# Shaping a minibinder for a bacterial DUF4188 protein

The surface this binder covers on its target, a bacterial DUF4188 domain-containing protein, spans helices, strands and loops, mixing oily and aromatic side chains with positively charged arginines.

Target sequence: MIHRERMTARLDGEFAVFLIGARFNRPWAVHKWLPVARAMPRMLRELYAQPELGLLSHEMWFSRTLVMVQYWRSMDALLAYAKARDSAHLPAWQQFNRAVGTDGSVGIWHESYVVRPGAYENVYVNMPAFGLGRAGSLVPAAGPMRSAAGRLGADATHEPMATKTAD

Starting binder, 67 residues: MSRPEDFTERDEAEFIYRVLVAAYRIAVQEKERDGSGGDLTPEQLEALRKYVEIAAKLYEEVLEEER

Computed backbone of the complex, before any changes:
């Protein structure tokens, strides 16, 4: 379904964005990179089967570099998955980087970001639910959210929370 | 009854197919750019093409099972 109006996405609280990918420096060396590449769909099947682990959604592109963007409930959930799961077929990226990087046939990389309320804005026009719009809630970019400044500031008001009691 | 995952056997087969297609496209592009493809031999390019063909057939089989 394509949303024909300006849409913006919101996700309550802090969340994490994880970029992960590979570059086929020698694409013909299939026996070297394909096992690493097969680990990615196995990871996704596991994470979508167990939503409590914290993966919200992903997007991926197949080009000269394989790129996947993952949206996570929290950085703690992302790090817990990366460290606590002992999975020979779901690599710790450092282990596979050492094994694959010896002859340079495939490059691998990742980047992780914590995103706080008020530290992001987004707009989608003539798009389906996409990116953060799949992970969170899509709403019209209207009223206070019509401008980038408004979208950055929509939940960035500083509430005086220092004197509040615990939950 | 729980629903199937958002990333199914069909999605996995498609992922593998598309990764191999991307690798093949890169190999072809490098061959066209250099005329010789650098260190790429005709045998290596054909082997990669066969991987793509196998992955395509497996993906088609998964799609037909859903029909």
């Amino acid at each position: 379904m394509i949303h024909r109006e300006r849409m913006t996405a919101r996700l309550d609280g802090e969340f994490a964005v994880f970029l992960i990918g590979a570059r086929f420096n020698r694409p013909w060396a299939v026996h070297k990179w394909l096992p690493v590449a097969r680990a990615m769909p196995r990871m996704l099947r596991e994470l979508y089967a167990q939503p409590e682990l914290g993966l919200l959604s992903h997007e991926m592109w197949f080009s000269r570099t394989l790129v996947m963007v993952q949206y996570w409930r929290s950085m703690d959930a992302l790090l817990a998955y990366a460290k606590a799961r002992d999975s020979a077929h779901l690599p710790a990226w450092q282990q596979f980087n050492r094994a694959v990087g010896t002859d340079g046939s495939v490059g691998i990389w990742h980047e992780s970001y914590v995103v706080r309320p008020g530290a992001y804005e987004n707009v989608y026009v003539n798009m389906p639910a996409f990116g953060l719009g799949r992970a969170g809630s899509l709403v019209p970019a209207a009223g206070p959210m019509r401008s980038a400044a408004g979208r950055l500031g929509a939940d960035a008001t500083h509430e005086p929370m220092a004197t509040k009691t615990a939950d | 009854m729980s629903r199937p995952e958002d990333f199914t056997e069909r999605d996995e087969a498609e992922f593998i197919y598309r990764v191999l297609v991307a690798a093949y496209r890169i190999a072809v592009q490098e061959k066209e750019r250099d005329g010789s493809g650098g260190d790429l031999t005709p045998e290596q390019l054909e082997a990669l093409r066969k991987y793509v063909e196998i992955a395509a057939k497996l993906y088609e089989e998964v799609l037909e099972e859903e029909r």

The binder lays its first helix across this surface, helped by two loops and part of its second helix. All structures and binding outcomes here are computed estimates, not measurements. Each trial changes the current lead, meaning the best design so far.

Trial 1. How do Val19 to Ser and Leu63 to Ala affect affinity? Result: Predicted affinity increases, and both changes carry forward. Val19 rests against target Phe24, Trp33 and Phe62, which the smaller serine only grazes. Position 63 has no lasting target contact either way. Relieved crowding is plausible, but neither change is tested alone.

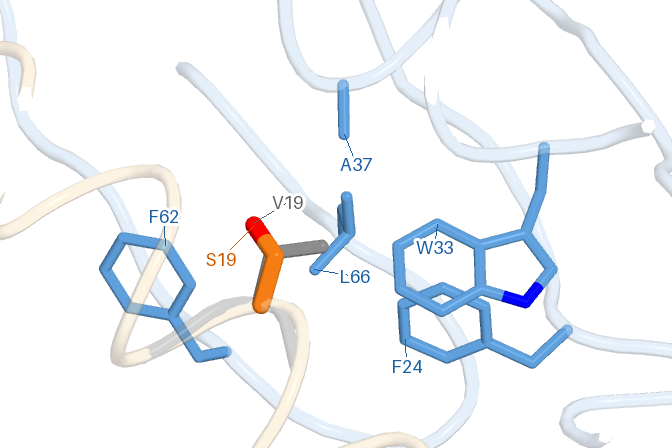
Val19 to Ser, with the old side chain gray, the new one orange, and target residues including Phe24, Trp33 and Phe62 blue. Each close-up shows one of several predicted models, with close polar atoms joined by dashes; a bond that most other predictions lack is treated as absent in the text.

Trial 2. With Glu12 to Tyr and Gln44 to Leu, would binding stay the same? Result: Yes, predicted binding is about the same, so the current lead stays. Tyr12 still meets target Pro41 but loses the salt bridge to target Arg45. Binder Glu9 picks one up, perhaps compensating. Position 44 keeps touching target Trp28.

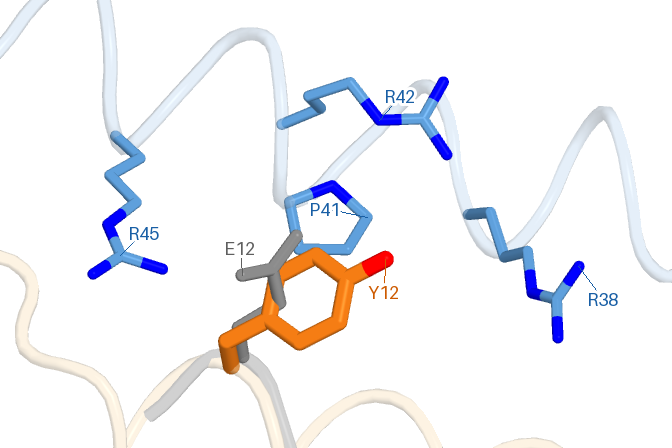
Glu12 to Tyr, beside target Pro41 and Arg45.

Trial 3. Is Ala22 to Ser with Leu40 to His better, worse or the same? Result: Worse, by prediction. Ala22 nestles against target Phe62 and Ser63, whereas serine hydrogen-bonds to the latter's backbone. His40 stays on target Trp28. Both changes add polarity where nonpolar contact may serve better.

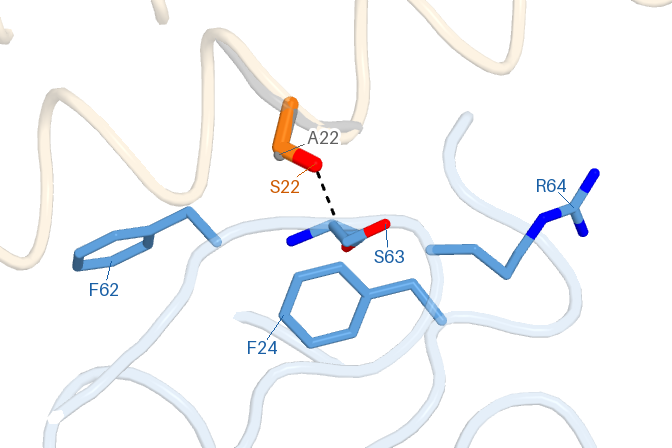
Ala22 to Ser, near target Phe62 and Ser63.

Trial 4. What happens with Glu9 to Trp and Phe15 to Leu? Result: Predicted binding falls sharply. Beforehand, Glu9 only brushes target Arg45, while Phe15 sits among target Met40, Pro41, Met60, Phe62 and Met68. Leucine may underfill that oily patch, but the variant cannot be placed reliably, so its contacts are unknown.

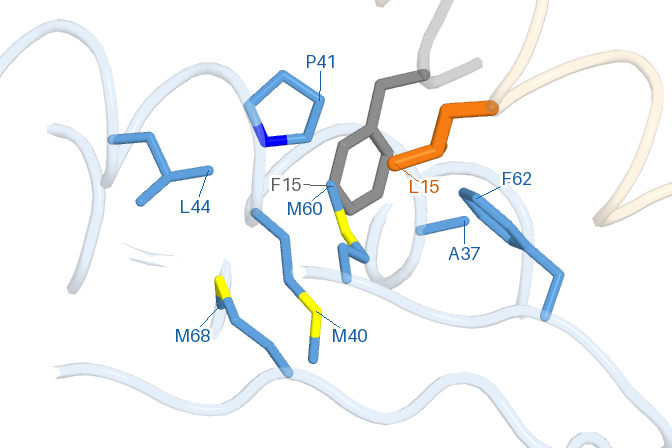
Phe15 to Leu, among target Met40, Pro41, Met60, Phe62 and Met68.

Trial 5. What do Ile16 to Tyr and Leu40 to Ile do to affinity? Result: There is no discernible predicted effect. Tyr16 keeps the contact with target Arg38, adds a hydrogen bond to it and reaches target Leu34. Ile40 remains on target Trp28. Binder Asp39 loses its salt bridge to target Arg26, possibly offsetting the gains.

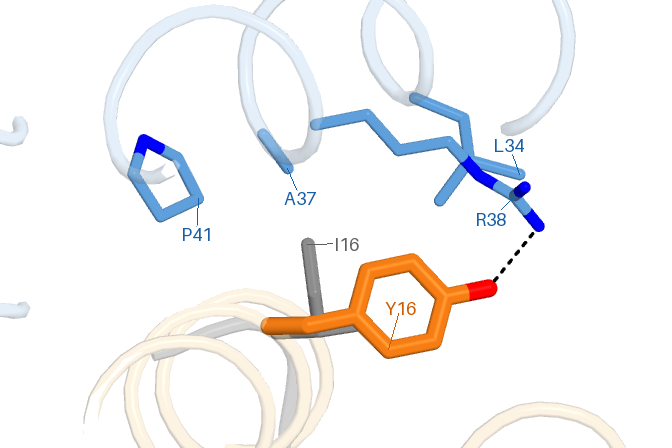
Ile16 to Tyr, beside target Leu34 and Arg38.

Trial 6. Would binding hold steady with Arg3 to Gln and Glu30 to Leu? Result: No, it is predicted to decrease. Position 3 loses only a faint contact. Leu30 lies against target Pro27, Trp28 and Arg64, but cannot form glutamate's salt bridge to that arginine, which may matter more than the added packing.

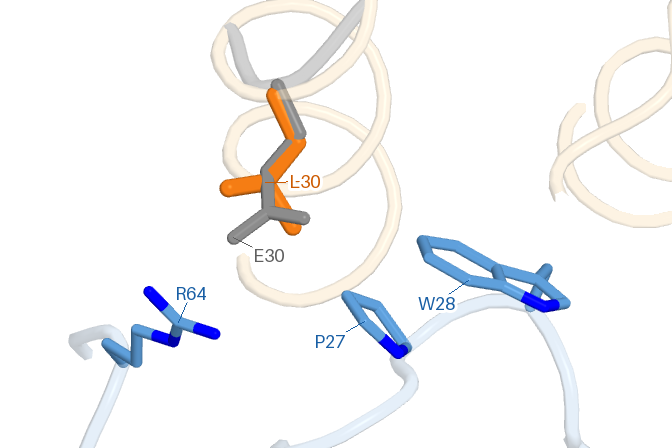
Glu30 to Leu, with target Pro27, Trp28 and Arg64.

Trial 7. How does Leu40 to Val with Gln44 to His compare with the current lead? Result: About the same, as modelled. Both positions touch target Trp28 before and after, suggesting some tolerance here, even though binder Asp39 again loses its bridge to target Arg26.

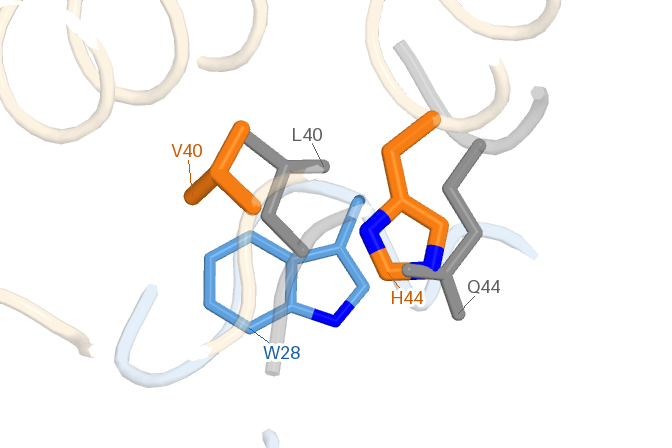
Leu40 to Val and Gln44 to His, beside target Trp28.

Trial 8. Where does binding go with Leu20 to Phe and Tyr59 to Trp? Result: It is predicted to rise, and both changes join the current lead. Leu20 contacts target Trp33, and the larger phenylalanine also reaches target Val30 and Leu34. Position 59 makes no steady target contact, so fuller hydrophobic coverage is a reasonable explanation, though the changes are not separated.

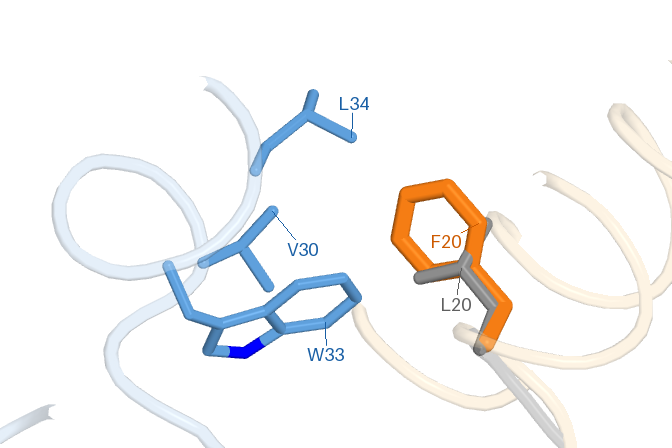
Leu20 to Phe, with target Val30, Trp33 and Leu34.

Trial 9. How do Glu5 to Asp and Leu40 to Glu affect affinity? Result: Computed affinity decreases. Glu5 lies along target Tyr48 and Ser57 and pairs with target Arg134, while the shorter aspartate merely skims the tyrosine. Glu40 puts a charge against target Trp28 where leucine was. Either could contribute.

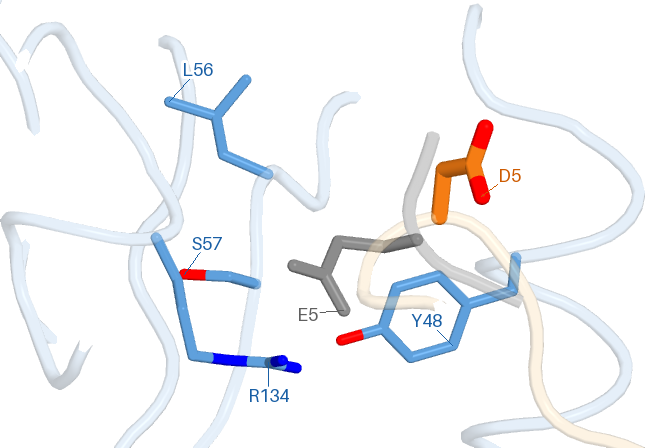
Glu5 to Asp, near target Tyr48, Ser57 and Arg134.

Trial 10. If Arg3 to Ser and Glu5 to Lys were the only differences, would binding stay the same? Result: Yes, roughly, in the prediction. Lys5 trades glutamate's packing and salt bridge for a hydrogen bond to the backbone of target Arg134, which Ser3 now grazes. That salt bridge appears replaceable.

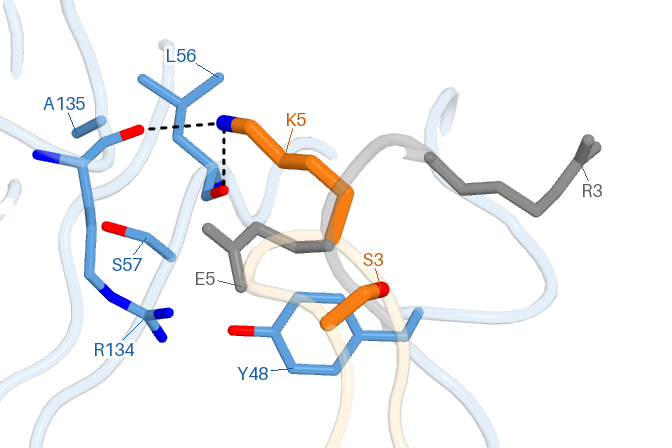
Glu5 to Lys and Arg3 to Ser, near target Tyr48 and Arg134.

Trial 11. Is Phe7 to Ala with Leu40 to Tyr better, worse or the same? Result: Far worse, by prediction. Phe7 fits among target Pro41, Leu44, Arg45, Tyr48 and His58, and alanine holds none of these contacts. Binder Glu5 and Glu12 lose their salt bridges to target Arg134 and Arg45, suggesting the ring anchors this region. Position 40 also shifts from target Trp28 to Pro27.

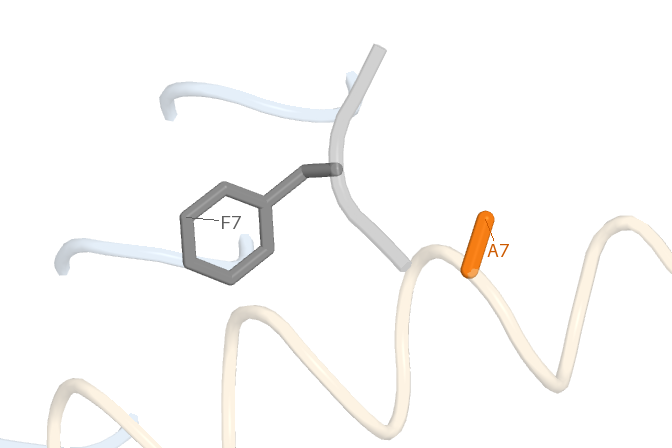
Phe7 to Ala, with the old binder overlaid on the new pose and no target residue near enough to draw.

Trial 12. What happens with Glu12 to Asn and Arg18 to Gln? Result: Predicted binding goes down. The positions keep their respective contacts with target Pro41 and Phe62, but neutral Asn12 loses the salt bridge to target Arg45. Unlike in trial 2, binder Glu9 does not step in, which may contribute.

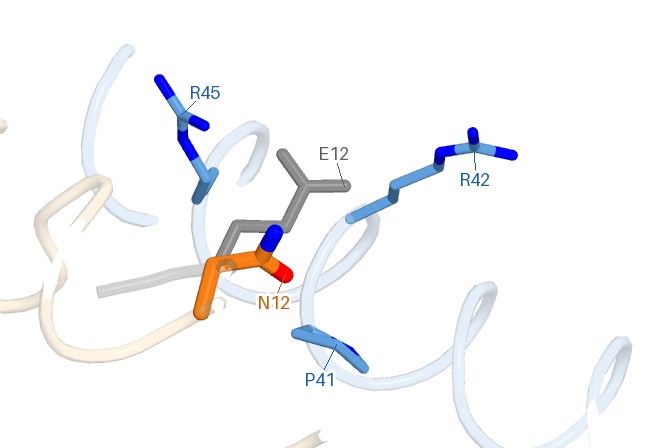
Glu12 to Asn, beside target Pro41, Arg42 and Arg45.

Trial 13. What effect do Glu12 to Arg and Phe20 to Leu have? Result: Predicted affinity drops steeply. Arg12 replaces the partner of target Arg45 with another positive charge, and Leu20 keeps target Trp33 but gives up Val30 and Leu34. Both plausibly hurt, despite binder Glu9 now bridging to target Arg45.

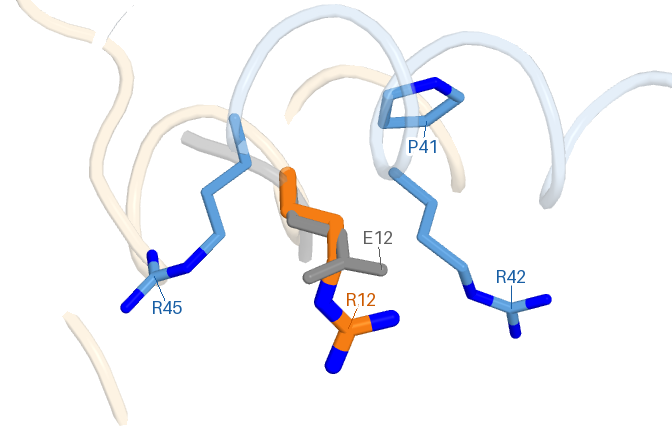
Glu12 to Arg, beside target Pro41, Arg42 and Arg45.

Trial 14. Would binding be unchanged by Glu12 to Arg with Ala23 to Thr? Result: No, a large decrease is predicted. Arg12 sits close to target Arg45, suggesting repulsion, although binder Glu9 again supplies a bridge. Thr23 touches target Phe24, Pro27 and Trp33 as alanine does, but its branched, polar side chain may suit them less.

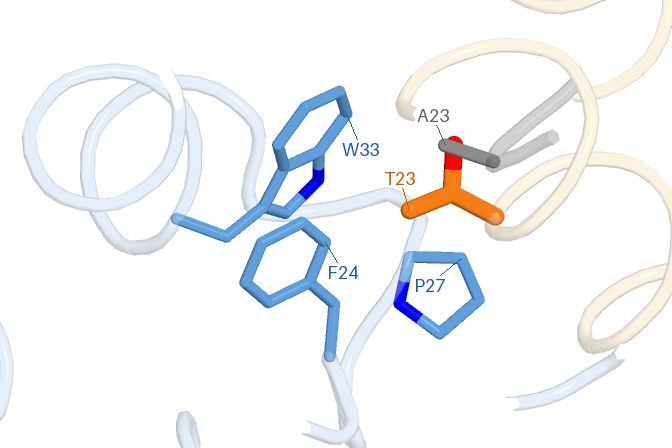
Ala23 to Thr, among target Phe24, Pro27 and Trp33.

Trial 15. How does Ala23 to Phe with Ile26 to Tyr compare? Result: Far worse, as modelled. Phe23 adds bulk among the same target neighbors, so crowding is possible. Tyr26 gains hydrogen bonds to target Arg23 and Arg64 but loses isoleucine's contact with target Pro27.

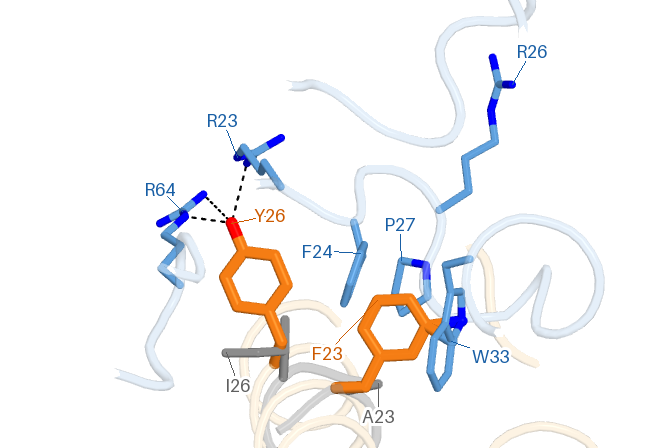
Ala23 to Phe and Ile26 to Tyr, with target Arg23, Phe24, Pro27, Trp33 and Arg64.

Trial 16. What becomes of binding with Glu30 to Leu and Leu48 to Glu? Result: It is predicted to fall substantially. Leu30 again forfeits the salt bridge to target Arg64. Position 48 only brushes the target either way, but now brings a charge near target Pro27, Trp28 and Val30, a nonpolar setting that may add a penalty.

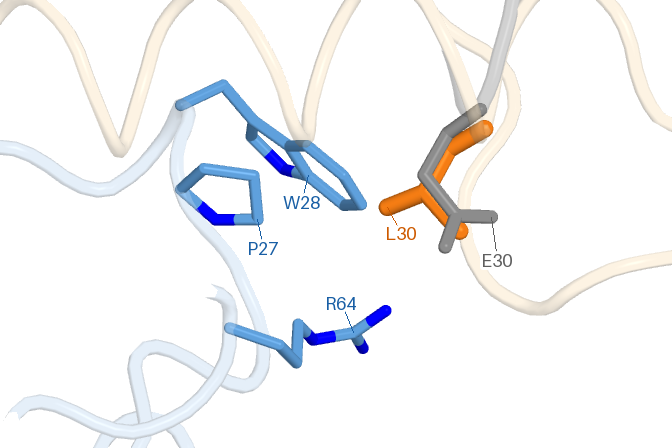
Glu30 to Leu, near target Pro27, Trp28 and Arg64.

Trial 17. How do Ser19 to Ala and Phe20 to Tyr affect affinity? Result: Predicted affinity is about the same, and neither change is kept. Ala19 touches target Trp33 more lightly than serine, while Tyr20 preserves the ring's contacts with target Val30, Trp33 and Leu34. Size and shape seem to matter more here than a hydroxyl.

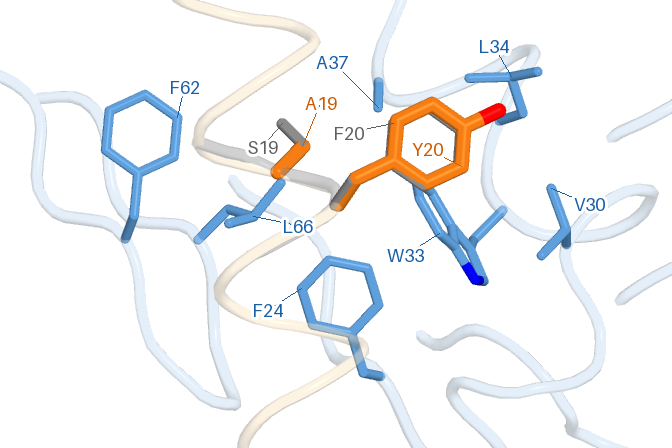
Ser19 to Ala and Phe20 to Tyr, with target Val30, Trp33, Leu34 and Phe62.

The best design comes from trial 8 and carries Val19 to Ser, Leu20 to Phe, Tyr59 to Trp and Leu63 to Ala. It is predicted to bind far better than the start, with a confidently modelled interface.

Final sequence: MSRPEDFTERDEAEFIYRSFVAAYRIAVQEKERDGSGGDLTPEQLEALRKYVEIAAKLWEEVAEEER

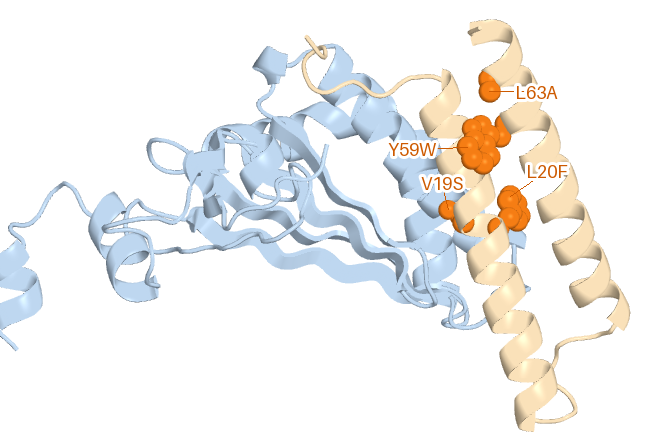
The final complex, with the target pale blue, the binder pale orange and side chains that differ from the start as orange spheres.

The predictions favor a binder with aromatic rings on the target's hydrophobic patches: Phe7, Phe15, and Phe or Tyr at 20. Nearby, they favor small binder side chains, with Ser or Ala at 19 and Ala at 22 and 23. Binder Glu12 and Glu30 supply acidic partners for target Arg45 and Arg64. Because changes come in pairs, these individual preferences remain inferences.

Binder positions 16 and 44 appear more forgiving, and 40 accepts Leu, Ile or Val against target Trp28. The predictions argue against shrinking the aromatic anchors, enlarging position 23, placing a positive charge at 12, removing the acid at 30, or introducing one at 40 or 48.